Engineer: How does the starting design, a 63-residue minibinder, sit on its target, a DUF3888 domain-containing protein from Bacillaceae?

Target: MKKLLVLLMGFMIFSNGHYTYAKTKTKAERVDGYFTTEDILFSIFEPKLNKIVHDQYGKEMIVNPMKVEDVAIMQKQTGKDSYNGWYEVKLSILVGEPDGDTFTDTVILEVDAPNIGGTAPRLKSEKVNGLEIKLVKYFKGS

Starting design: MTKEQKVRRKMRALQYAYRYLMDAVDANTPPGSPLAKALKKLITEIAKAIFKPIAKEMAEALQ

Folding the sequences together gives this model.
Amino acid sequence: MKKLLVLLMGFMIFSNGHYTYAKTKTKAERVDGYFTTEDILFSIFEPKLNKIVHDQYGKEMIVNPMKVEDVAIMQKQTGKDSYNGWYEVKLSILVGEPDGDTFTDTVILEVDAPNIGGTAPRLKSEKVNGLEIKLVKYFKGS
Amino acid sequence: MTKEQKVRRKMRALQYAYRYLMDAVDANTPPGSPLAKALKKLITEIAKAIFKPIAKEMAEALQ
């Protein structure tokens, strides 16, 4: 208990101290660079995409998502006038071994959130809960 | 910037260059034409060549 509490407080102090040090001494600043909406999307995909690629190759790989090639809205009727909907996202990725070959792969992901499939109220929550990202298909390239 | 942040900036630059070039091909060639296919293959090979050292740098930065 006490050792775990000290570790948790140390982690919180380190994390908060890092942010607090940066914020309490200086104003928040824009990071120099060019950023796009795809950059936000790829950041959201990154943890799942890394796991998907790891599973495909049996080892950790360096992944660079390159382009969203296609986005489709998918739907499936669930009743007389009831539908579930979700996105399918096709993207090109570069996959690299740290000291070896590189590959150009294509990944099709299912992306679902409560506000798409009609299972959640329209705009009742500002939180996005239940975001699901699933592999639909993986195409290994060369 | 940290070493990782510098490498991630290189990765983003490659993403943007790739997308811009692919979009330019789509905008300026007939879809599915031999010319479009040849240009996209060239862009892909260039991207792979540029990425190879970046992937190594990223792996080192994550150690």

Analyst: Binder helix 1 lies along target N64 to K67 and reaches Y34, F35, E38 and E46. Helix 2 covers target strand residues including I62, L94, T102 and T104. All structures and mutation effects here are computed, not measured.

Engineer: With binder mutation K48->Y, is binding tightened or loosened?

Analyst: Loosened, the prediction says. On helix 2, K48 hydrogen-bonds to the backbone of target S142. Tyrosine may forfeit that bond, but this candidate cannot be placed reliably.

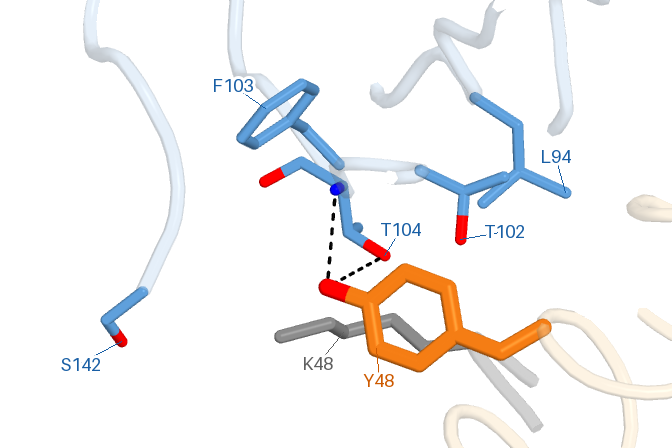
K48->Y near target L94, T102, F103, T104 and S142, with the old side chain gray, the new orange and target residues blue. Dashes in these pictures mark polar contacts in a single prediction; the text counts only contacts that most of the models share.

Engineer: My colleague thinks F51->D binds more poorly than the running best. Is that true?

Analyst: Yes, far more poorly, as modelled. F51 on helix 2 rests against target I62, N64, L94, V95 and T102. Aspartate's placement is uncertain, but a small charged group probably suits this largely hydrophobic patch badly.

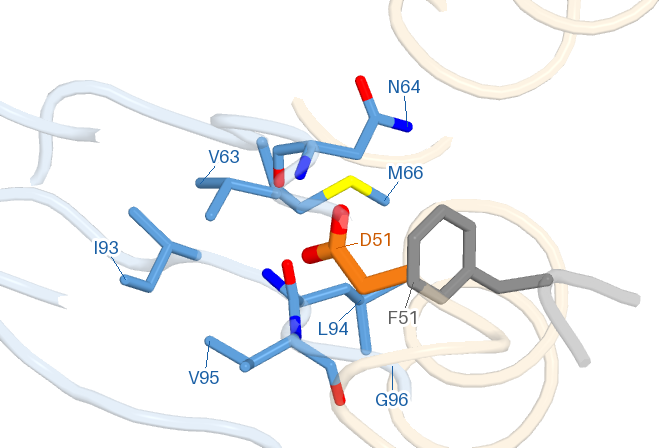
F51->D laid onto the earlier design's pose, near target N64, L94 and V95.

Engineer: Is Q15->R an upgrade or a downgrade for binding?

Analyst: A predicted upgrade, and it becomes the running best. On helix 1, glutamine hydrogen-bonds to target N64 and the P65 backbone. Arginine keeps both bonds and adds a salt bridge to target D39 and packing against F42, so its reach and charge probably help. Binder R19 loses touch with target M66.

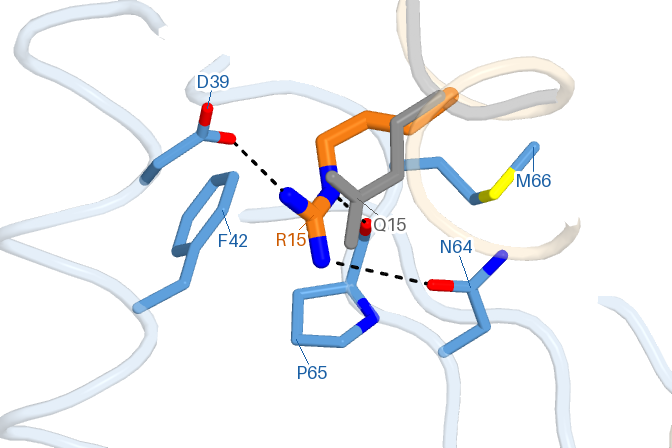
Q15->R among target D39, F42, N64, P65 and M66.

Engineer: Does K48->F reduce affinity?

Analyst: Yes, computed affinity falls sharply. The ring lies against target L94, T102, F103, T104 and S142, but the S142 hydrogen bond goes, and binder T44, K52 and A55 each lose packing. Accommodating an aromatic ring may unsettle helix 2.

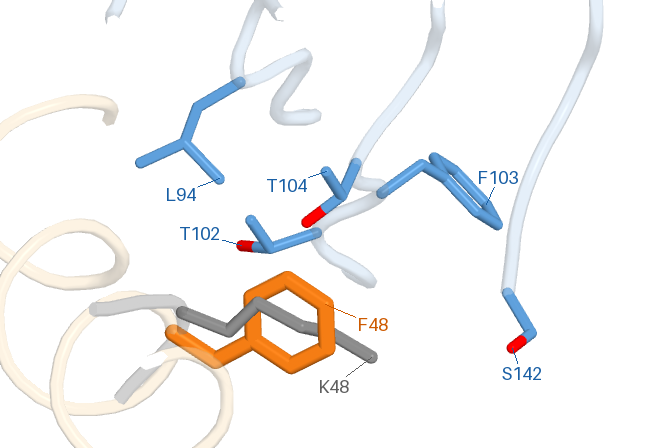
K48->F beside target L94, T102, F103, T104 and S142.

Engineer: Does R15->K tighten or loosen binding?

Analyst: It is predicted to loosen it. Lysine preserves the packing and the salt bridge to target D39, but drops the hydrogen bonds to N64 and P65. Positive charge alone seems insufficient.

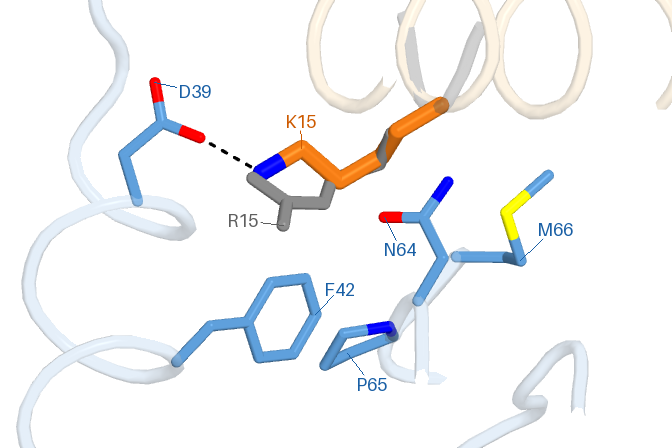
R15->K among target D39, F42, N64, P65 and M66.

Engineer: My colleague expects R15->I to bind more poorly than the running best. Your opinion?

Analyst: The prediction agrees, by a wide margin. No dependable arrangement emerges, but a short nonpolar side chain cannot supply arginine's salt bridge or hydrogen bonds.

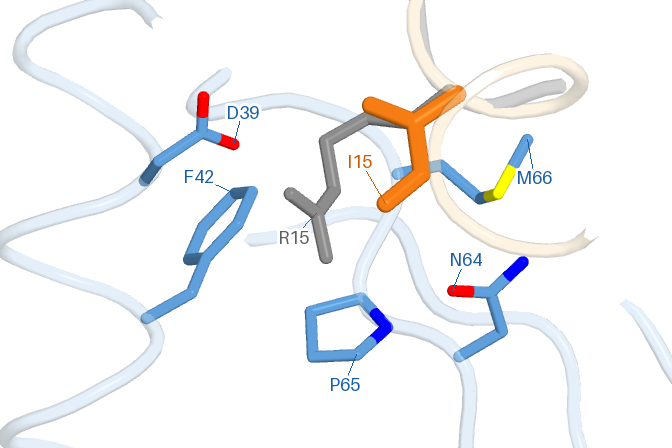
R15->I with target D39, F42, N64, P65 and M66.

Engineer: For binding, is L35->E an upgrade or a downgrade?

Analyst: Neither, a sideways move in the model, so leucine stays. Neither residue at this helix 2 position makes lasting contact with the target.

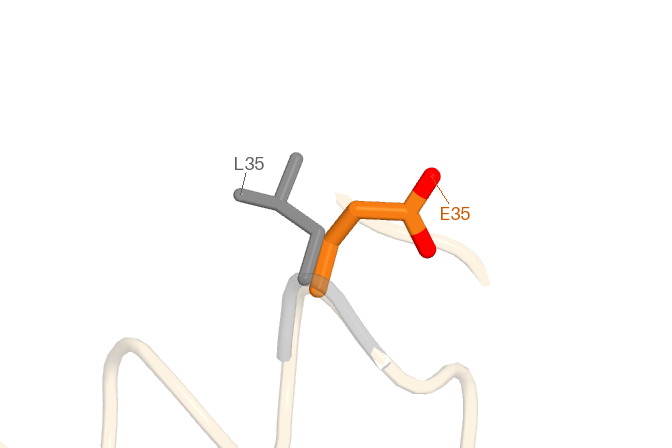
L35->E, with no target residue close enough to draw.

Engineer: Does Y16->Q lower affinity?

Analyst: No, predicted affinity holds steady. On helix 1, glutamine keeps tyrosine's packing and hydrogen bond with target Y34 but gives up T36 and D39. Binder R19 picks up target Y34 and D39, and binder Y20 meets Y34, which may compensate. Tyrosine is retained.

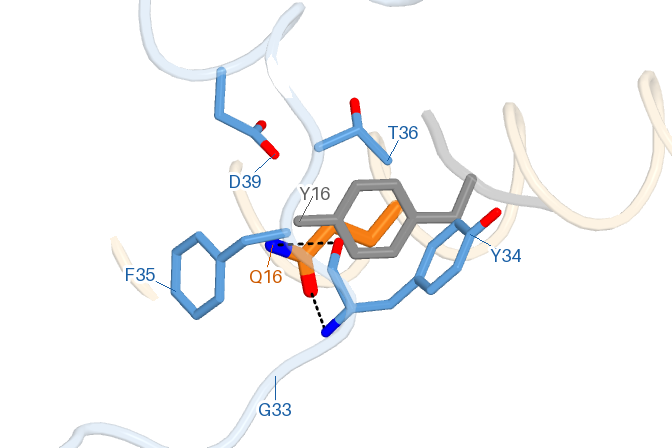
Y16->Q near target Y34, T36 and D39.

Engineer: With F51->V, is binding tighter or looser?

Analyst: Much looser, by prediction, and the geometry is uncertain. Valine is hydrophobic but probably too small to span the patch around target I62 and L94 as phenylalanine does.

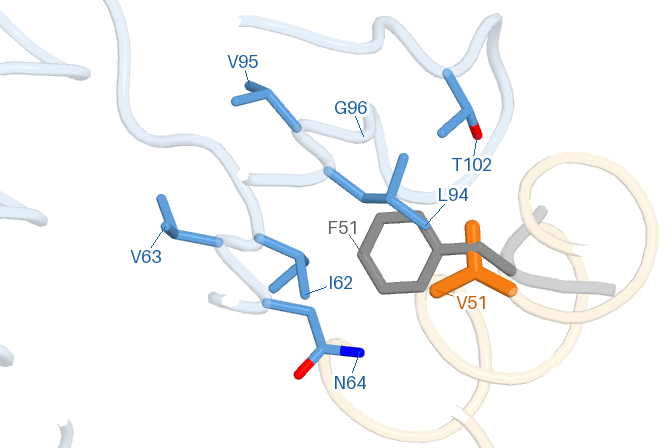
F51->V near target I62, N64, L94, V95 and T102.

Engineer: Is my colleague right that L62->M weakens binding?

Analyst: No, modelled binding is comparable, and leucine stays. At the end of helix 2, either side chain only grazes target I62.

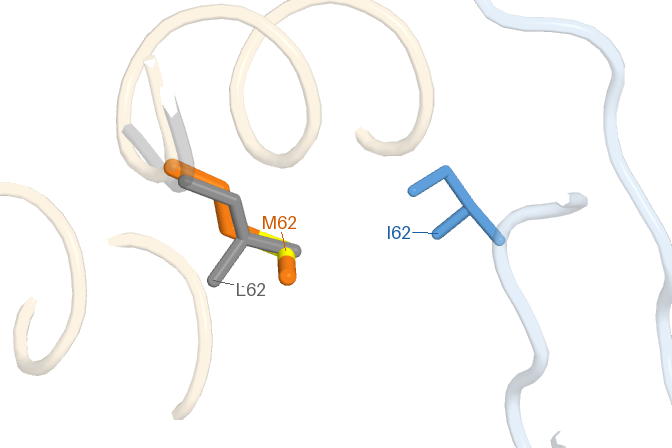
Binder L62->M beside target I62.

Engineer: Would T44->R upgrade or downgrade binding?

Analyst: It is a computed upgrade and joins R15 in the running best. Both residues lean on target T104 from helix 2, but binder K48 now gains a backbone hydrogen bond to target T102 and packing with T102 and F103. The benefit may therefore be indirect.

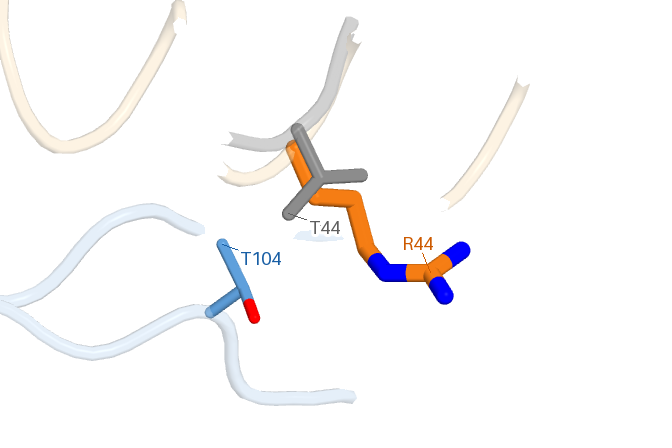
T44->R beside target T104.

Engineer: Does R15->F cost affinity?

Analyst: Yes, a large loss is predicted. Where the ring would sit is unclear, but it cannot reproduce arginine's polar links to target D39, N64 and P65.

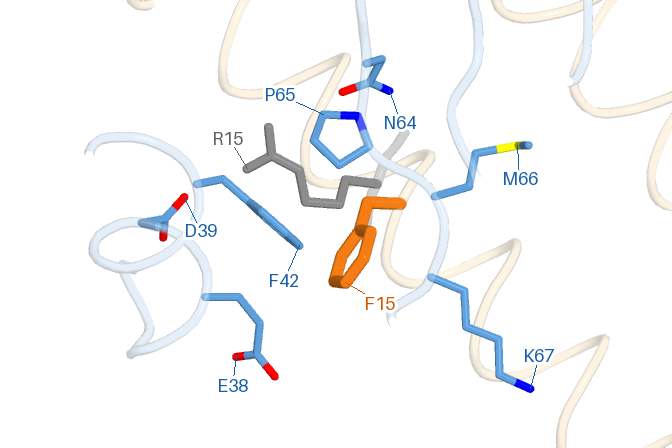
R15->F among target D39, F42, N64, P65 and M66.

Engineer: Is binding tightened or loosened by K56->F?

Analyst: Seemingly neither, as computed, so lysine remains. Helix 2 trades a salt bridge with target D99 for packing on loop residues P98 and D99, while binder A55 leaves target G96. These changes may cancel.

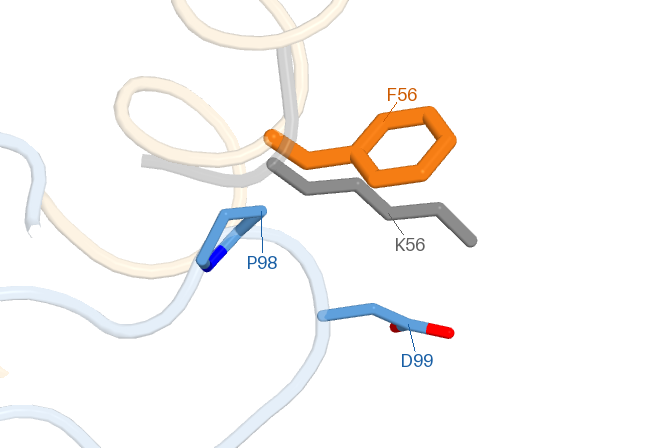
K56->F beside target P98 and D99.

Engineer: My colleague suspects A24->E binds more poorly than the running best. Do you agree?

Analyst: No, it is predicted to bind far more strongly, and it is carried forward. Neither residue at this helix 1 position steadily touches the target. Binder R19 gains packing against target E38, but the contacts do not explain so large an effect.

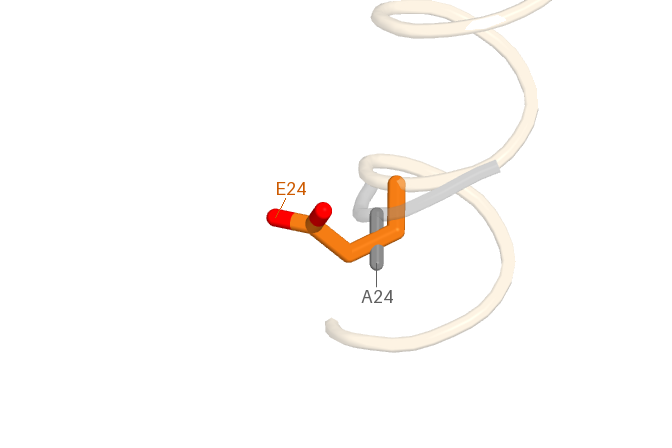
A24->E, with no target residue near enough to show.

Engineer: Is R19->P a step up or down for binding?

Analyst: A long step down, in the model. Proline still touches target K67 but loses arginine's packing and salt bridge with E38, and binder R15 loses its hydrogen bond to target P65. Lacking a backbone amide hydrogen, proline probably distorts helix 1.

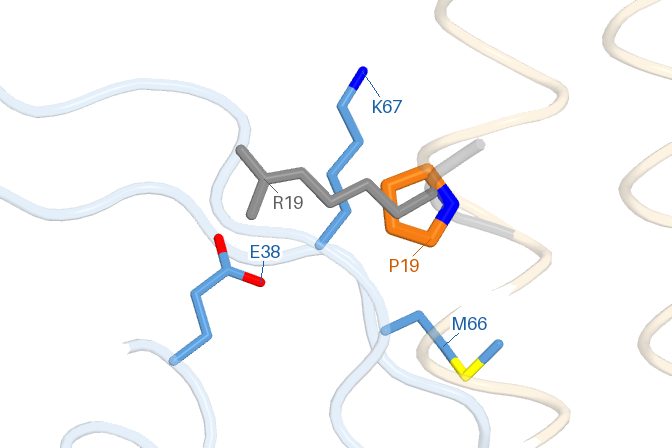
R19->P near target E38, M66 and K67.

Engineer: Does R19->K reduce affinity?

Analyst: No, expected affinity is about level, and arginine stays. Lysine still lies against target E38 and K67, though the salt bridge disappears and binder L14 leaves target L94. That bridge therefore looks dispensable, which supports a structural explanation for proline's effect.

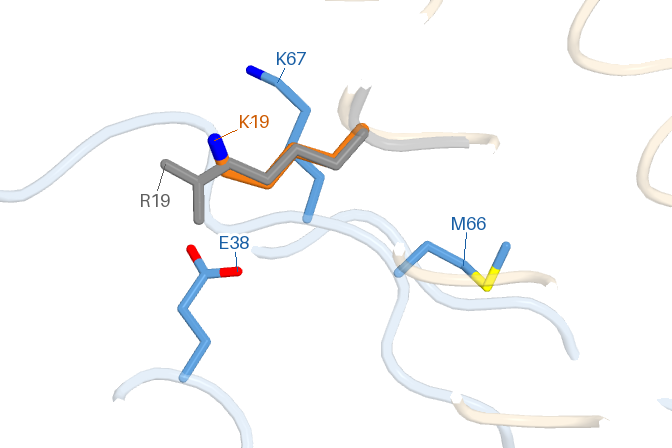
R19->K near target E38, M66 and K67.

Engineer: With K52->Q, does binding tighten or loosen?

Analyst: Neither, by prediction, so it is not kept. On helix 2, glutamine maintains lysine's contact with target T102 and adds a hydrogen bond to the G100 backbone, perhaps offset by binder F51 losing touch with T102.

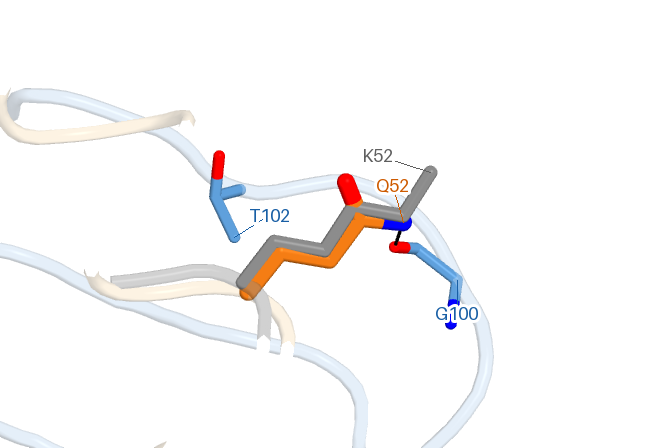
K52->Q beside target G100 and T102.

Engineer: Is it true, as my colleague thinks, that F51->A binds more poorly?

Analyst: Yes, modelled binding weakens. Of phenylalanine's partners, alanine reaches only target L94, and binder K52, K56 and A59 also lose contacts, suggesting that the ring seats helix 2. The drop is milder than with valine or aspartate, but it starts from a different running best.

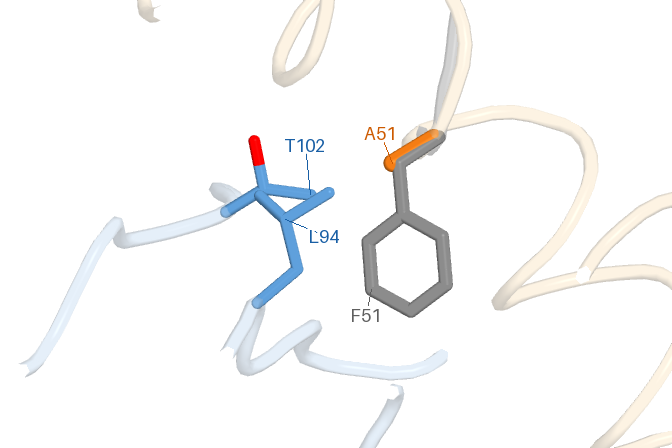
F51->A near target L94 and T102, with the old binder laid onto the new pose.

Engineer: Which candidate comes out best overall?

Analyst: The one combining Q15->R, A24->E and T44->R. It is predicted to bind far better than the start, with a confidently modelled interface.

Final design: MTKEQKVRRKMRALRYAYRYLMDEVDANTPPGSPLAKALKKLIREIAKAIFKPIAKEMAEALQ

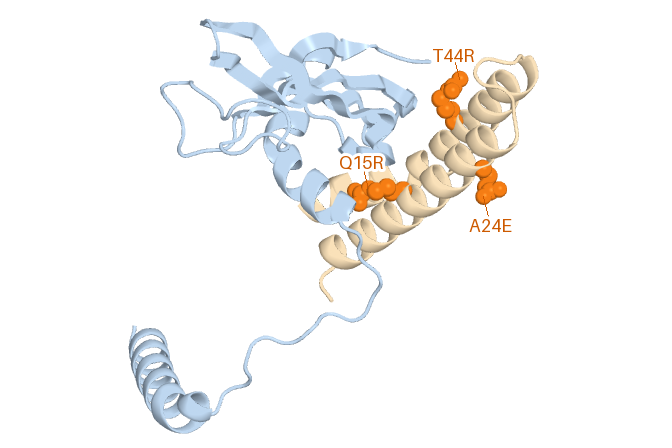
The final complex, target pale blue and binder pale orange, with the side chains from Q15->R, A24->E and T44->R as orange spheres.

Engineer: So what does this target want from a binder?

Analyst: The predictions favor an anchor on each helix. At binder position 15, arginine combines a salt bridge to target D39 with hydrogen bonds to N64 and P65. At 51, phenylalanine covers the target's hydrophobic strand surface. They also favor lysine at 48, arginine at 44, arginine or lysine at 19 and, for unclear reasons, glutamate at 24. Binder positions 16, 35, 52, 56 and 62 each tolerate the one alternative considered.

The predictions argue against small or acidic residues at 51, lysine or nonpolar residues at 15, aromatic rings at 48 and proline at 19.